# Side-chain swaps in a minibinder against a four-helix bundle copper-binding protein

The helical face of this four-helix bundle copper-binding protein from *Christiangramia forsetii* posed a mixed chemical problem. Nonpolar side chains and a tyrosine lay among acidic and basic residues, so a binder had to cover hydrophobic surface while accommodating charges of both signs. Everything said here about structures and binding was computed, not measured.

Target sequence: MRNEKLITALGNCINHCNYCADACLGEDDVQKMVKCIRLDRICAEACAALNQILAVDGAEVTGLVKYCKEICRKCADECSKHETQHCKDCAKACEECERACEEFLA

Starting minibinder, 88 residues: SLVDEAFERAVKLLRLILEDNGPDDDDVDELIDEIEEIFGETGGDIDEKIEKLAELFEERGYDVEDDDVKAIAFVFARYFILKRAERN

Backbone model:
């Protein structure tokens, strides 16, 4: 599959960001999680958009991948501030996605 | 349709990012029309379109972070790429 490594990392990141945003809503102190939920939703949408664009043969994606890398880093930094398992797992998925973007750009 | 869904998700993300003092229905339509002009034009790279989008938000008084502008650019780029692919 064309761009399989990046597509796989984006898919995993989408899944973890969506899961994390929902899990944060179930926490006792949801107000502490508002920024994390927001960034999870933004990151999931950006990753989903890039995945669909990558499926279109011949699309020019270099600039989009650069910006996806930045979005994943921002989401990972925010999730890393929290000690719950869903936030730790999401931060790791976002860092792996950032690395996949970086490798694509190399 | 994939094109209709892409549009709906793009608008949803726009509203999420503009959450405080977000546009009402009339302001949303006008804002979307201007975004469509930016992304509907043939030519120009994504960097140029992001710059125009950032200028649009600044002119309208929205305080949108650079990475959030980029995320909005993603979802509208998806919409127009899919829309163009469907025209065949």
């Amino acid at each position: 599959m064309r761009n399989e490594k990046l597509i796989t990392a984006l898919g995993n990141c989408i899944n973890h960001c969506n899961y994390c945003a929902d899990a944060c809503l179930g926490e006792d102190d949801v107000q502490k999680m508002v920024k994390c939920i927001r960034l999870d939703r933004i990151c999931a949408e950006a990753c989903a958009a890039l995945n669909q664009i990558l499926a279109v043969d011949g699309a020019e994606v270099t600039g989009l991948v650069k910006y996806c890398k930045e979005i994943c880093r921002k989401c990972a930094d925010e999730c890393s501030k929290h000690e719950t398992q869903h936030c730790k797992d999401c931060a790791k998925a976002c860092e792996e996605c950032e690395r996949a973007c970086e490798e694509f750009l190399a | 349709s994939l094109v209709d869904e892409a549009f709906e998700r793009a608008v949803k993300l726009l509203r999420l990012i503009l959450e405080d003092n977000g546009p009402d229905d009339d302001d949303v339509d006008e804002l979307i029309d201007e975004i469509e002009e930016i992304f509907g034009e043939t030519g120009g790279d994504i960097d140029e379109k992001i710059e125009k989008l950032a200028e649009l938000f600044e002119e309208r008084g929205y305080d949108v972070e650079d990475d959030d502008v980029k995320a909005i650019a993603f979802v509208f780029a998806r919409y127009f790429i899919l829309k163009r692919a469907e025209r065949n």

A script chose the swaps, all in the binder. Each mutant was made from the incumbent, the best design up to that point, and compared with it.

## Helices 1, 3 and 4

The mutant p.Lys52Arg ranked about level with the starting design, which remained the incumbent. At this position in binder helix 3, neither basic side chain made steady contact with the target.

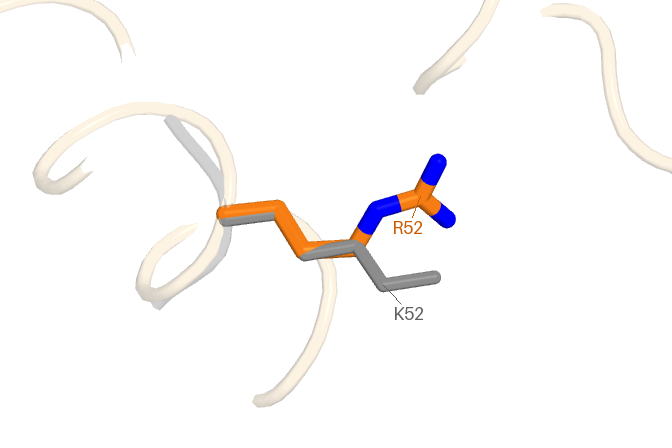
The p.Lys52Arg swap, with the old side chain gray and the new one orange; target residues, blue in the close-ups, are too distant to appear here. Throughout, dashed lines are the polar contacts of just the one model drawn; the description keeps to bonds found in a majority of the models.

With p.Phe74Trp, computed binding went down sharply. Binder Phe74, in helix 4, had nestled among target Ala46, Ala49, Leu50, Leu64, Tyr67 and Cys68. The mutant could not be placed with confidence, suggesting that the larger indole overfilled this pocket.

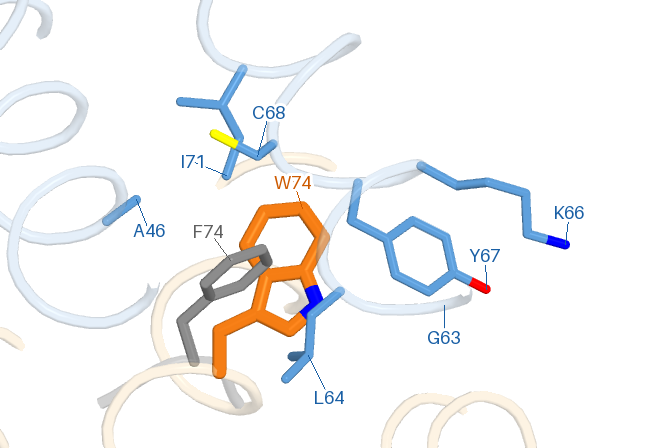
The p.Phe74Trp swap laid onto the earlier pose, near target Ala46, Leu64, Tyr67 and Cys68.

The swap p.Leu2Pro left predicted binding essentially unchanged and was not kept. Binder Leu2, at the start of helix 1, had only grazed target Gln52, and proline made no lasting contact.

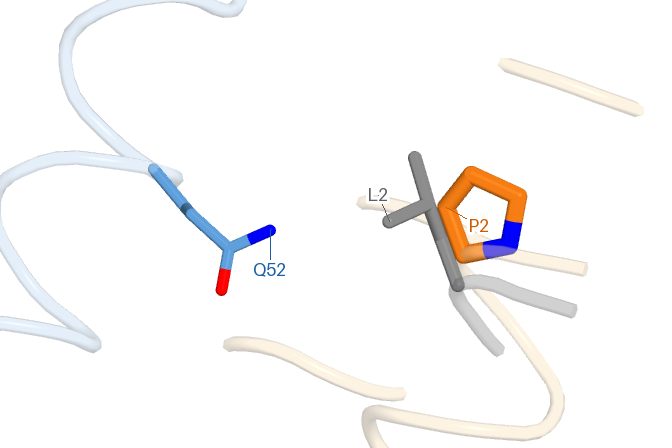
The p.Leu2Pro swap beside target Gln52.

The combination p.Ile46Phe/p.Lys70Asn/p.Val75His/p.Arg78Ser ranked worse. Binder Phe46 still lay against target Gly63 and Leu64, and binder His75 met target Glu45. However, binder Asn70 lacked lysine's salt bridge to target Glu70, and binder Ser78 lost arginine's links to target Glu45, Ala49 and Gln52. The pose shifted, separating binder Asp47 and Ile50 from target Tyr67. No single swap could be blamed.

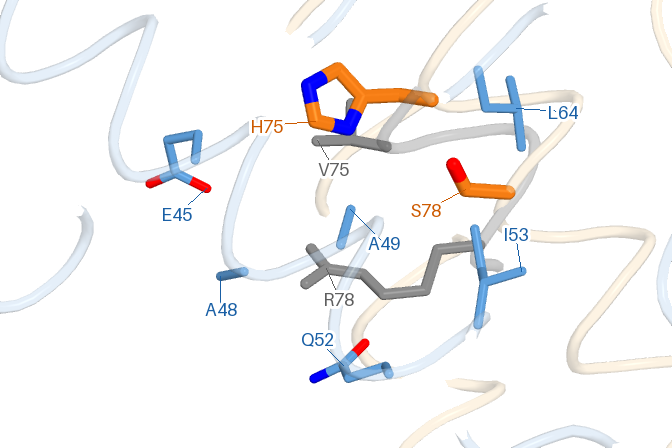
The p.Arg78Ser and p.Val75His swaps near target Glu45, Ala49, Gln52 and Ile53.

By the model, p.Phe74Glu was far less likely to bind, and no reliable pose emerged. Replacing the ring with a carboxylate probably made the nonpolar pocket costly to occupy, since a buried charge gives up its surrounding water.

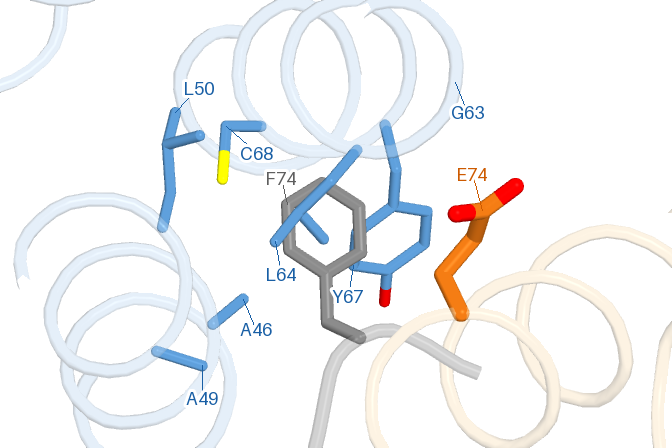
The p.Phe74Glu swap with target Ala46, Leu50, Leu64 and Tyr67.

## Charged and nonpolar contacts around the pocket

The swap p.Asp67Leu was expected to enhance affinity, and this mutant became the incumbent. Binder Asp67, in helix 4, had rested against target Lys74 but close to the like charge of target Glu70. Leucine kept the lysine contact and reached target Ile42 and Ile71. Reduced repulsion and added hydrophobic contact plausibly both helped, although binder Asp66 now approached the same glutamate.

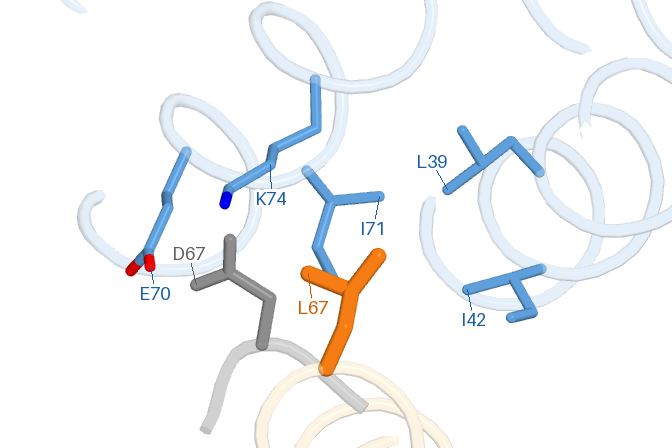
The p.Asp67Leu swap among target Ile42, Glu70, Ile71 and Lys74.

Computed binding fell steeply with p.Arg78Trp, which yielded no dependable pose. Binder Arg78 had paired with target Glu45, hydrogen-bonded to target Gln52 and lain along target Ala49 and Ile53. A rigid, neutral indole presumably could not reproduce that combination of reach and polarity.

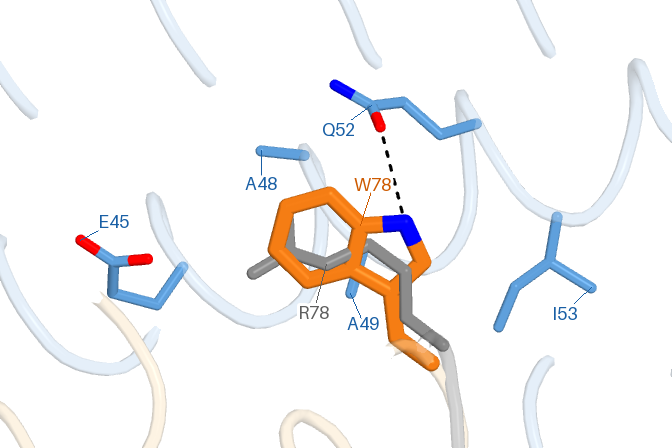
The p.Arg78Trp swap near target Glu45, Gln52 and Ile53.

The mutant p.Arg9Leu ranked far worse, and its placement was uncertain. Binder Arg9, in helix 1, had formed a salt bridge with target Glu45. Leucine could offer that carboxylate no partner, a likely reason for the result.

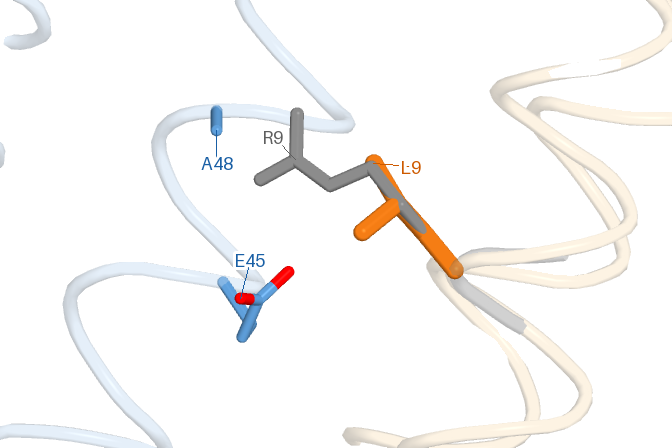
The p.Arg9Leu swap beside target Glu45 and Ala48.

## Helix 3

The swap p.Ile46Gln was expected to hurt badly. Binder Ile46 had covered target Gly63, Leu64 and Tyr67, whereas glutamine touched only the leucine, and neighboring binder Asp47 lost its packing against the tyrosine. A polar amide appeared poorly suited to this patch.

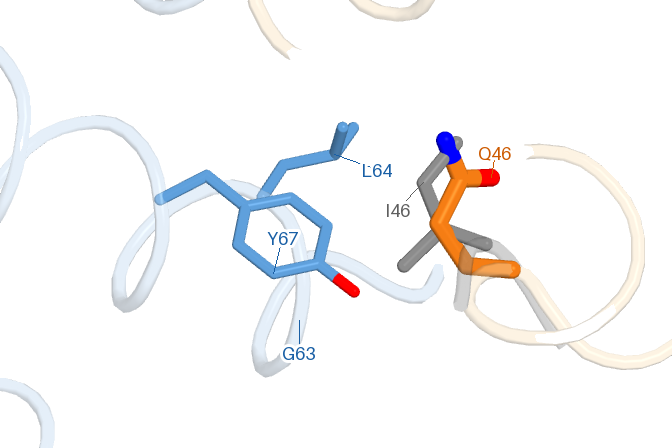
The p.Ile46Gln swap with target Gly63, Leu64 and Tyr67.

For p.Asp47Phe, the model indicated a large drop in binding. Phenylalanine lay against target Gly63 and Tyr67 but could not make aspartate's hydrogen bond to that tyrosine. The polar link seemed to be worth more than the extra nonpolar surface.

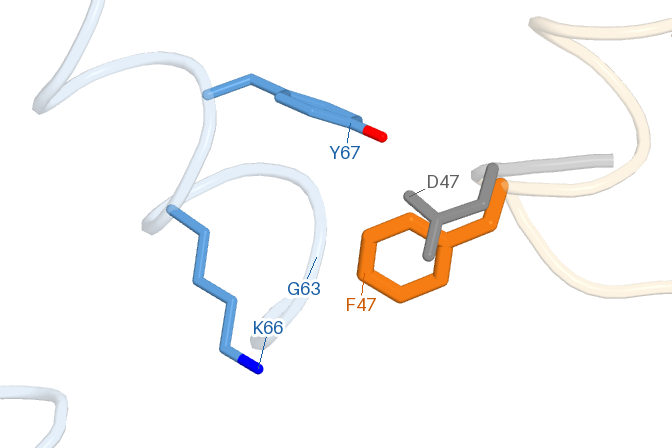
The p.Asp47Phe swap near target Gly63, Lys66 and Tyr67.

## Helix 4 and its neighbors

The mutant p.Asp68Met/p.Lys70Gly/p.Ala71Glu/p.Arg78Gln was much less likely to bind, by the model, and had no trustworthy pose. Binder Asp68, Lys70 and Arg78 had formed salt bridges with target Arg38, Glu70 and Glu45, respectively. Those charges were removed while a new one was introduced near target Ile42, and the effects could not be separated.

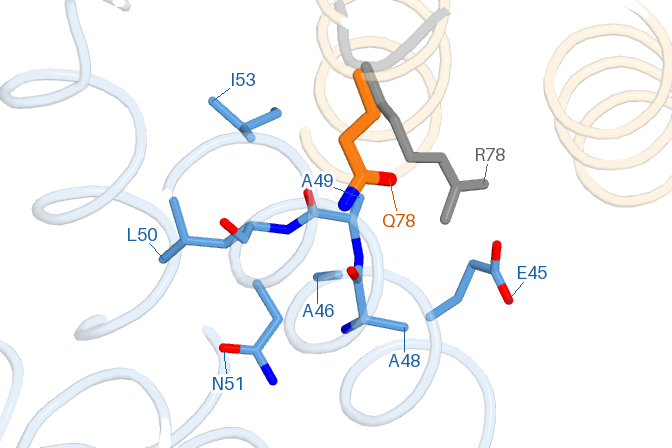
The p.Arg78Gln swap laid onto the earlier pose, near target Glu45, Ala49 and Ile53.

With p.Ala71Gly, computed binding went up markedly, giving a new incumbent. The contacts did not explain the gain: alanine and glycine both merely brushed target Ile42. Binder Asp66 no longer sat near target Glu70, but binder Val75 lost its packing on target Glu45, and binder Arg78 its salt bridge to that residue. Removing the methyl group may have let the helix settle differently.

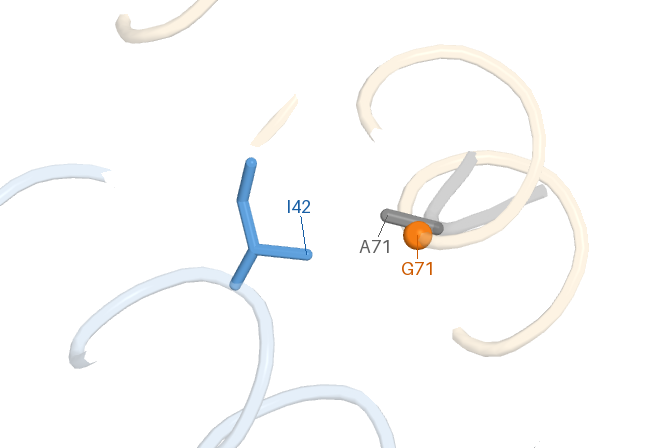
The p.Ala71Gly swap beside target Ile42.

Together, p.Leu67Ala/p.Lys70Leu/p.Val75Leu/p.Ile81Glu were expected to reduce affinity. The binder adopted a different pose, in which its Ala67 met target Tyr67 instead of Ile71 and Lys74, and its Leu75 lay against target Ala49 and Leu64. Binder Leu70 and Glu81 made no steady contact, forfeiting the salt bridge to target Glu70 and the packing on target Ile53 and Val56. Any of these losses could have contributed.

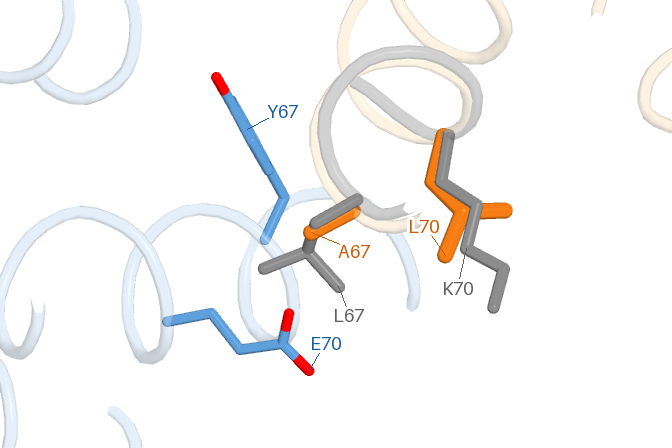
The p.Leu67Ala and p.Lys70Leu swaps near target Tyr67 and Glu70, with the old binder laid onto the new pose.

The swap p.Ala77Gln ranked much worse. Binder Ala77 had lightly touched target Ile53, while glutamine found no stable partner. The pose shifted: binder Glu5 and Lys12 gained polar links to target Gln52 and Glu45, respectively, but binder Ile46 left its patch entirely. The longer side chain may not have fitted the original arrangement.

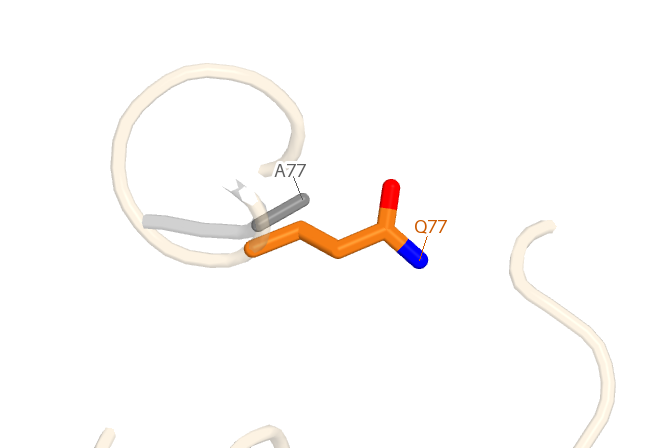
The p.Ala77Gln swap, with the old binder laid onto the new pose and no target residue near enough to draw.

Predicted binding dropped heavily for p.Arg9Phe/p.Leu67Tyr/p.Ala77Gly/p.Arg78Glu, which could not be positioned reliably. The mutant lacked both binder arginines that had engaged target Glu45 and Gln52, consistent with the earlier single swaps at those positions. The effects of binder Tyr67 and Gly77 remained unresolved.

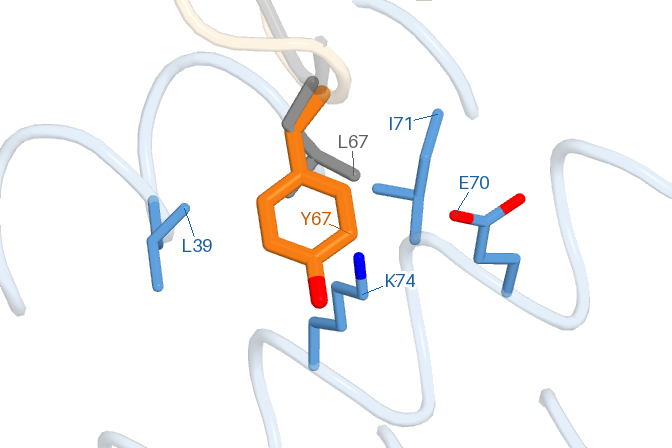
The p.Leu67Tyr swap laid onto the earlier pose, near target Leu39, Glu70, Ile71 and Lys74.

The mutant p.Leu2His/p.Ile50Val/p.Lys70Tyr/p.Phe74Leu was more likely to bind, by the model, and became the incumbent. Binder Tyr70 gave up the salt bridge to target Glu70 but lay against target Tyr67, Glu70 and Ile71. Binder Leu74 occupied the pocket less extensively than phenylalanine, retaining target Ala46, Leu64, Tyr67 and Cys68. Binder Val50 still met target Tyr67, binder His2 made no steady contact, and binder Leu13 and Ile17 gained packing on target Ile42. The credit belonged to the set as a whole.

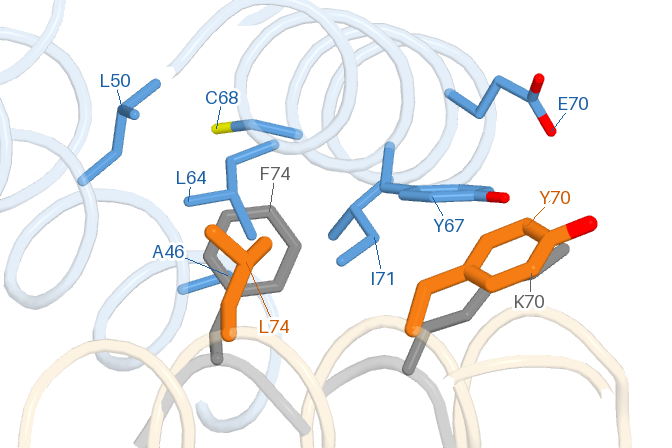
The p.Phe74Leu and p.Lys70Tyr swaps among target Ala46, Leu64, Tyr67, Glu70 and Ile71.

The combination p.Arg9Ser/p.Leu67Glu/p.Asp68His/p.Arg78Val ranked far worse and bound in a different modelled pose. Binder Glu67 paired with target Lys74 but brought negative charge back beside target Glu70. Binder Ser9 and His68 lost the salt bridges to target Glu45 and Arg38, respectively, and binder Val78 reached only target Ile53. New contacts, including a hydrogen bond from binder His68 to target Tyr67, apparently did not compensate.

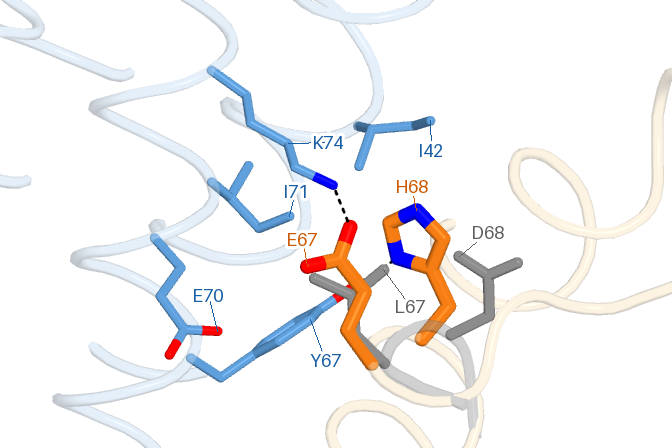
The p.Leu67Glu and p.Asp68His swaps near target Tyr67, Glu70 and Lys74, with the old binder laid onto the new pose.

## The interface as a whole

The best design carried p.Leu2His/p.Ile50Val/p.Asp67Leu/p.Lys70Tyr/p.Ala71Gly/p.Phe74Leu. It ranked far better than the start, and its interface was predicted with confidence.

Final sequence: SHVDEAFERAVKLLRLILEDNGPDDDDVDELIDEIEEIFGETGGDIDEKVEKLAELFEERGYDVEDLDVYGIALVFARYFILKRAERN

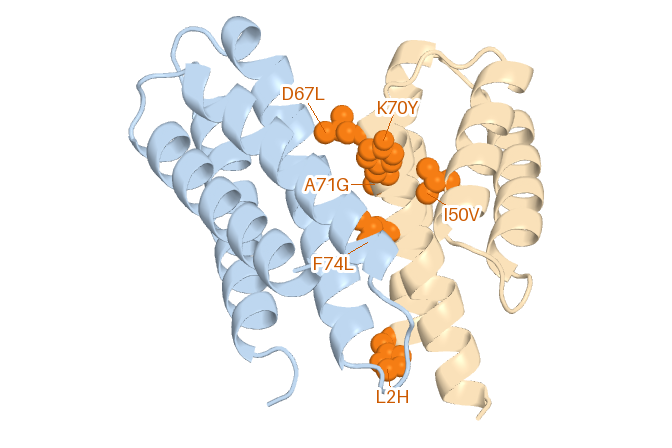
The final complex, with the target pale blue, the binder pale orange and side chains that differ from the start shown as orange spheres.

The predictions favored a hydrophobic center. Binder position 74 accepted phenylalanine or, alongside other swaps, leucine in the pocket around target Leu64 and Tyr67, but neither tryptophan nor glutamate. Binder position 46 suited isoleucine rather than glutamine, and position 67 suited leucine against target Ile71 rather than an acid beside target Glu70. Binder Leu13, Ile17, Val50, Tyr70 and Ile81 extended the packing, though none was tested alone. Small side chains were favored at binder positions 71 (glycine) and 77 (alanine).

Around that center, the predictions favored specific polar partners: binder Arg9 for target Glu45, binder Arg78 for target Gln52 and the adjacent nonpolar surface, and binder Asp47 for target Tyr67 and Lys66. Binder Asp68 paired with target Arg38, although it was only ever replaced in combination. The changes to avoid were extra bulk or charge in the pocket and hydrophobic replacements for these polar partners.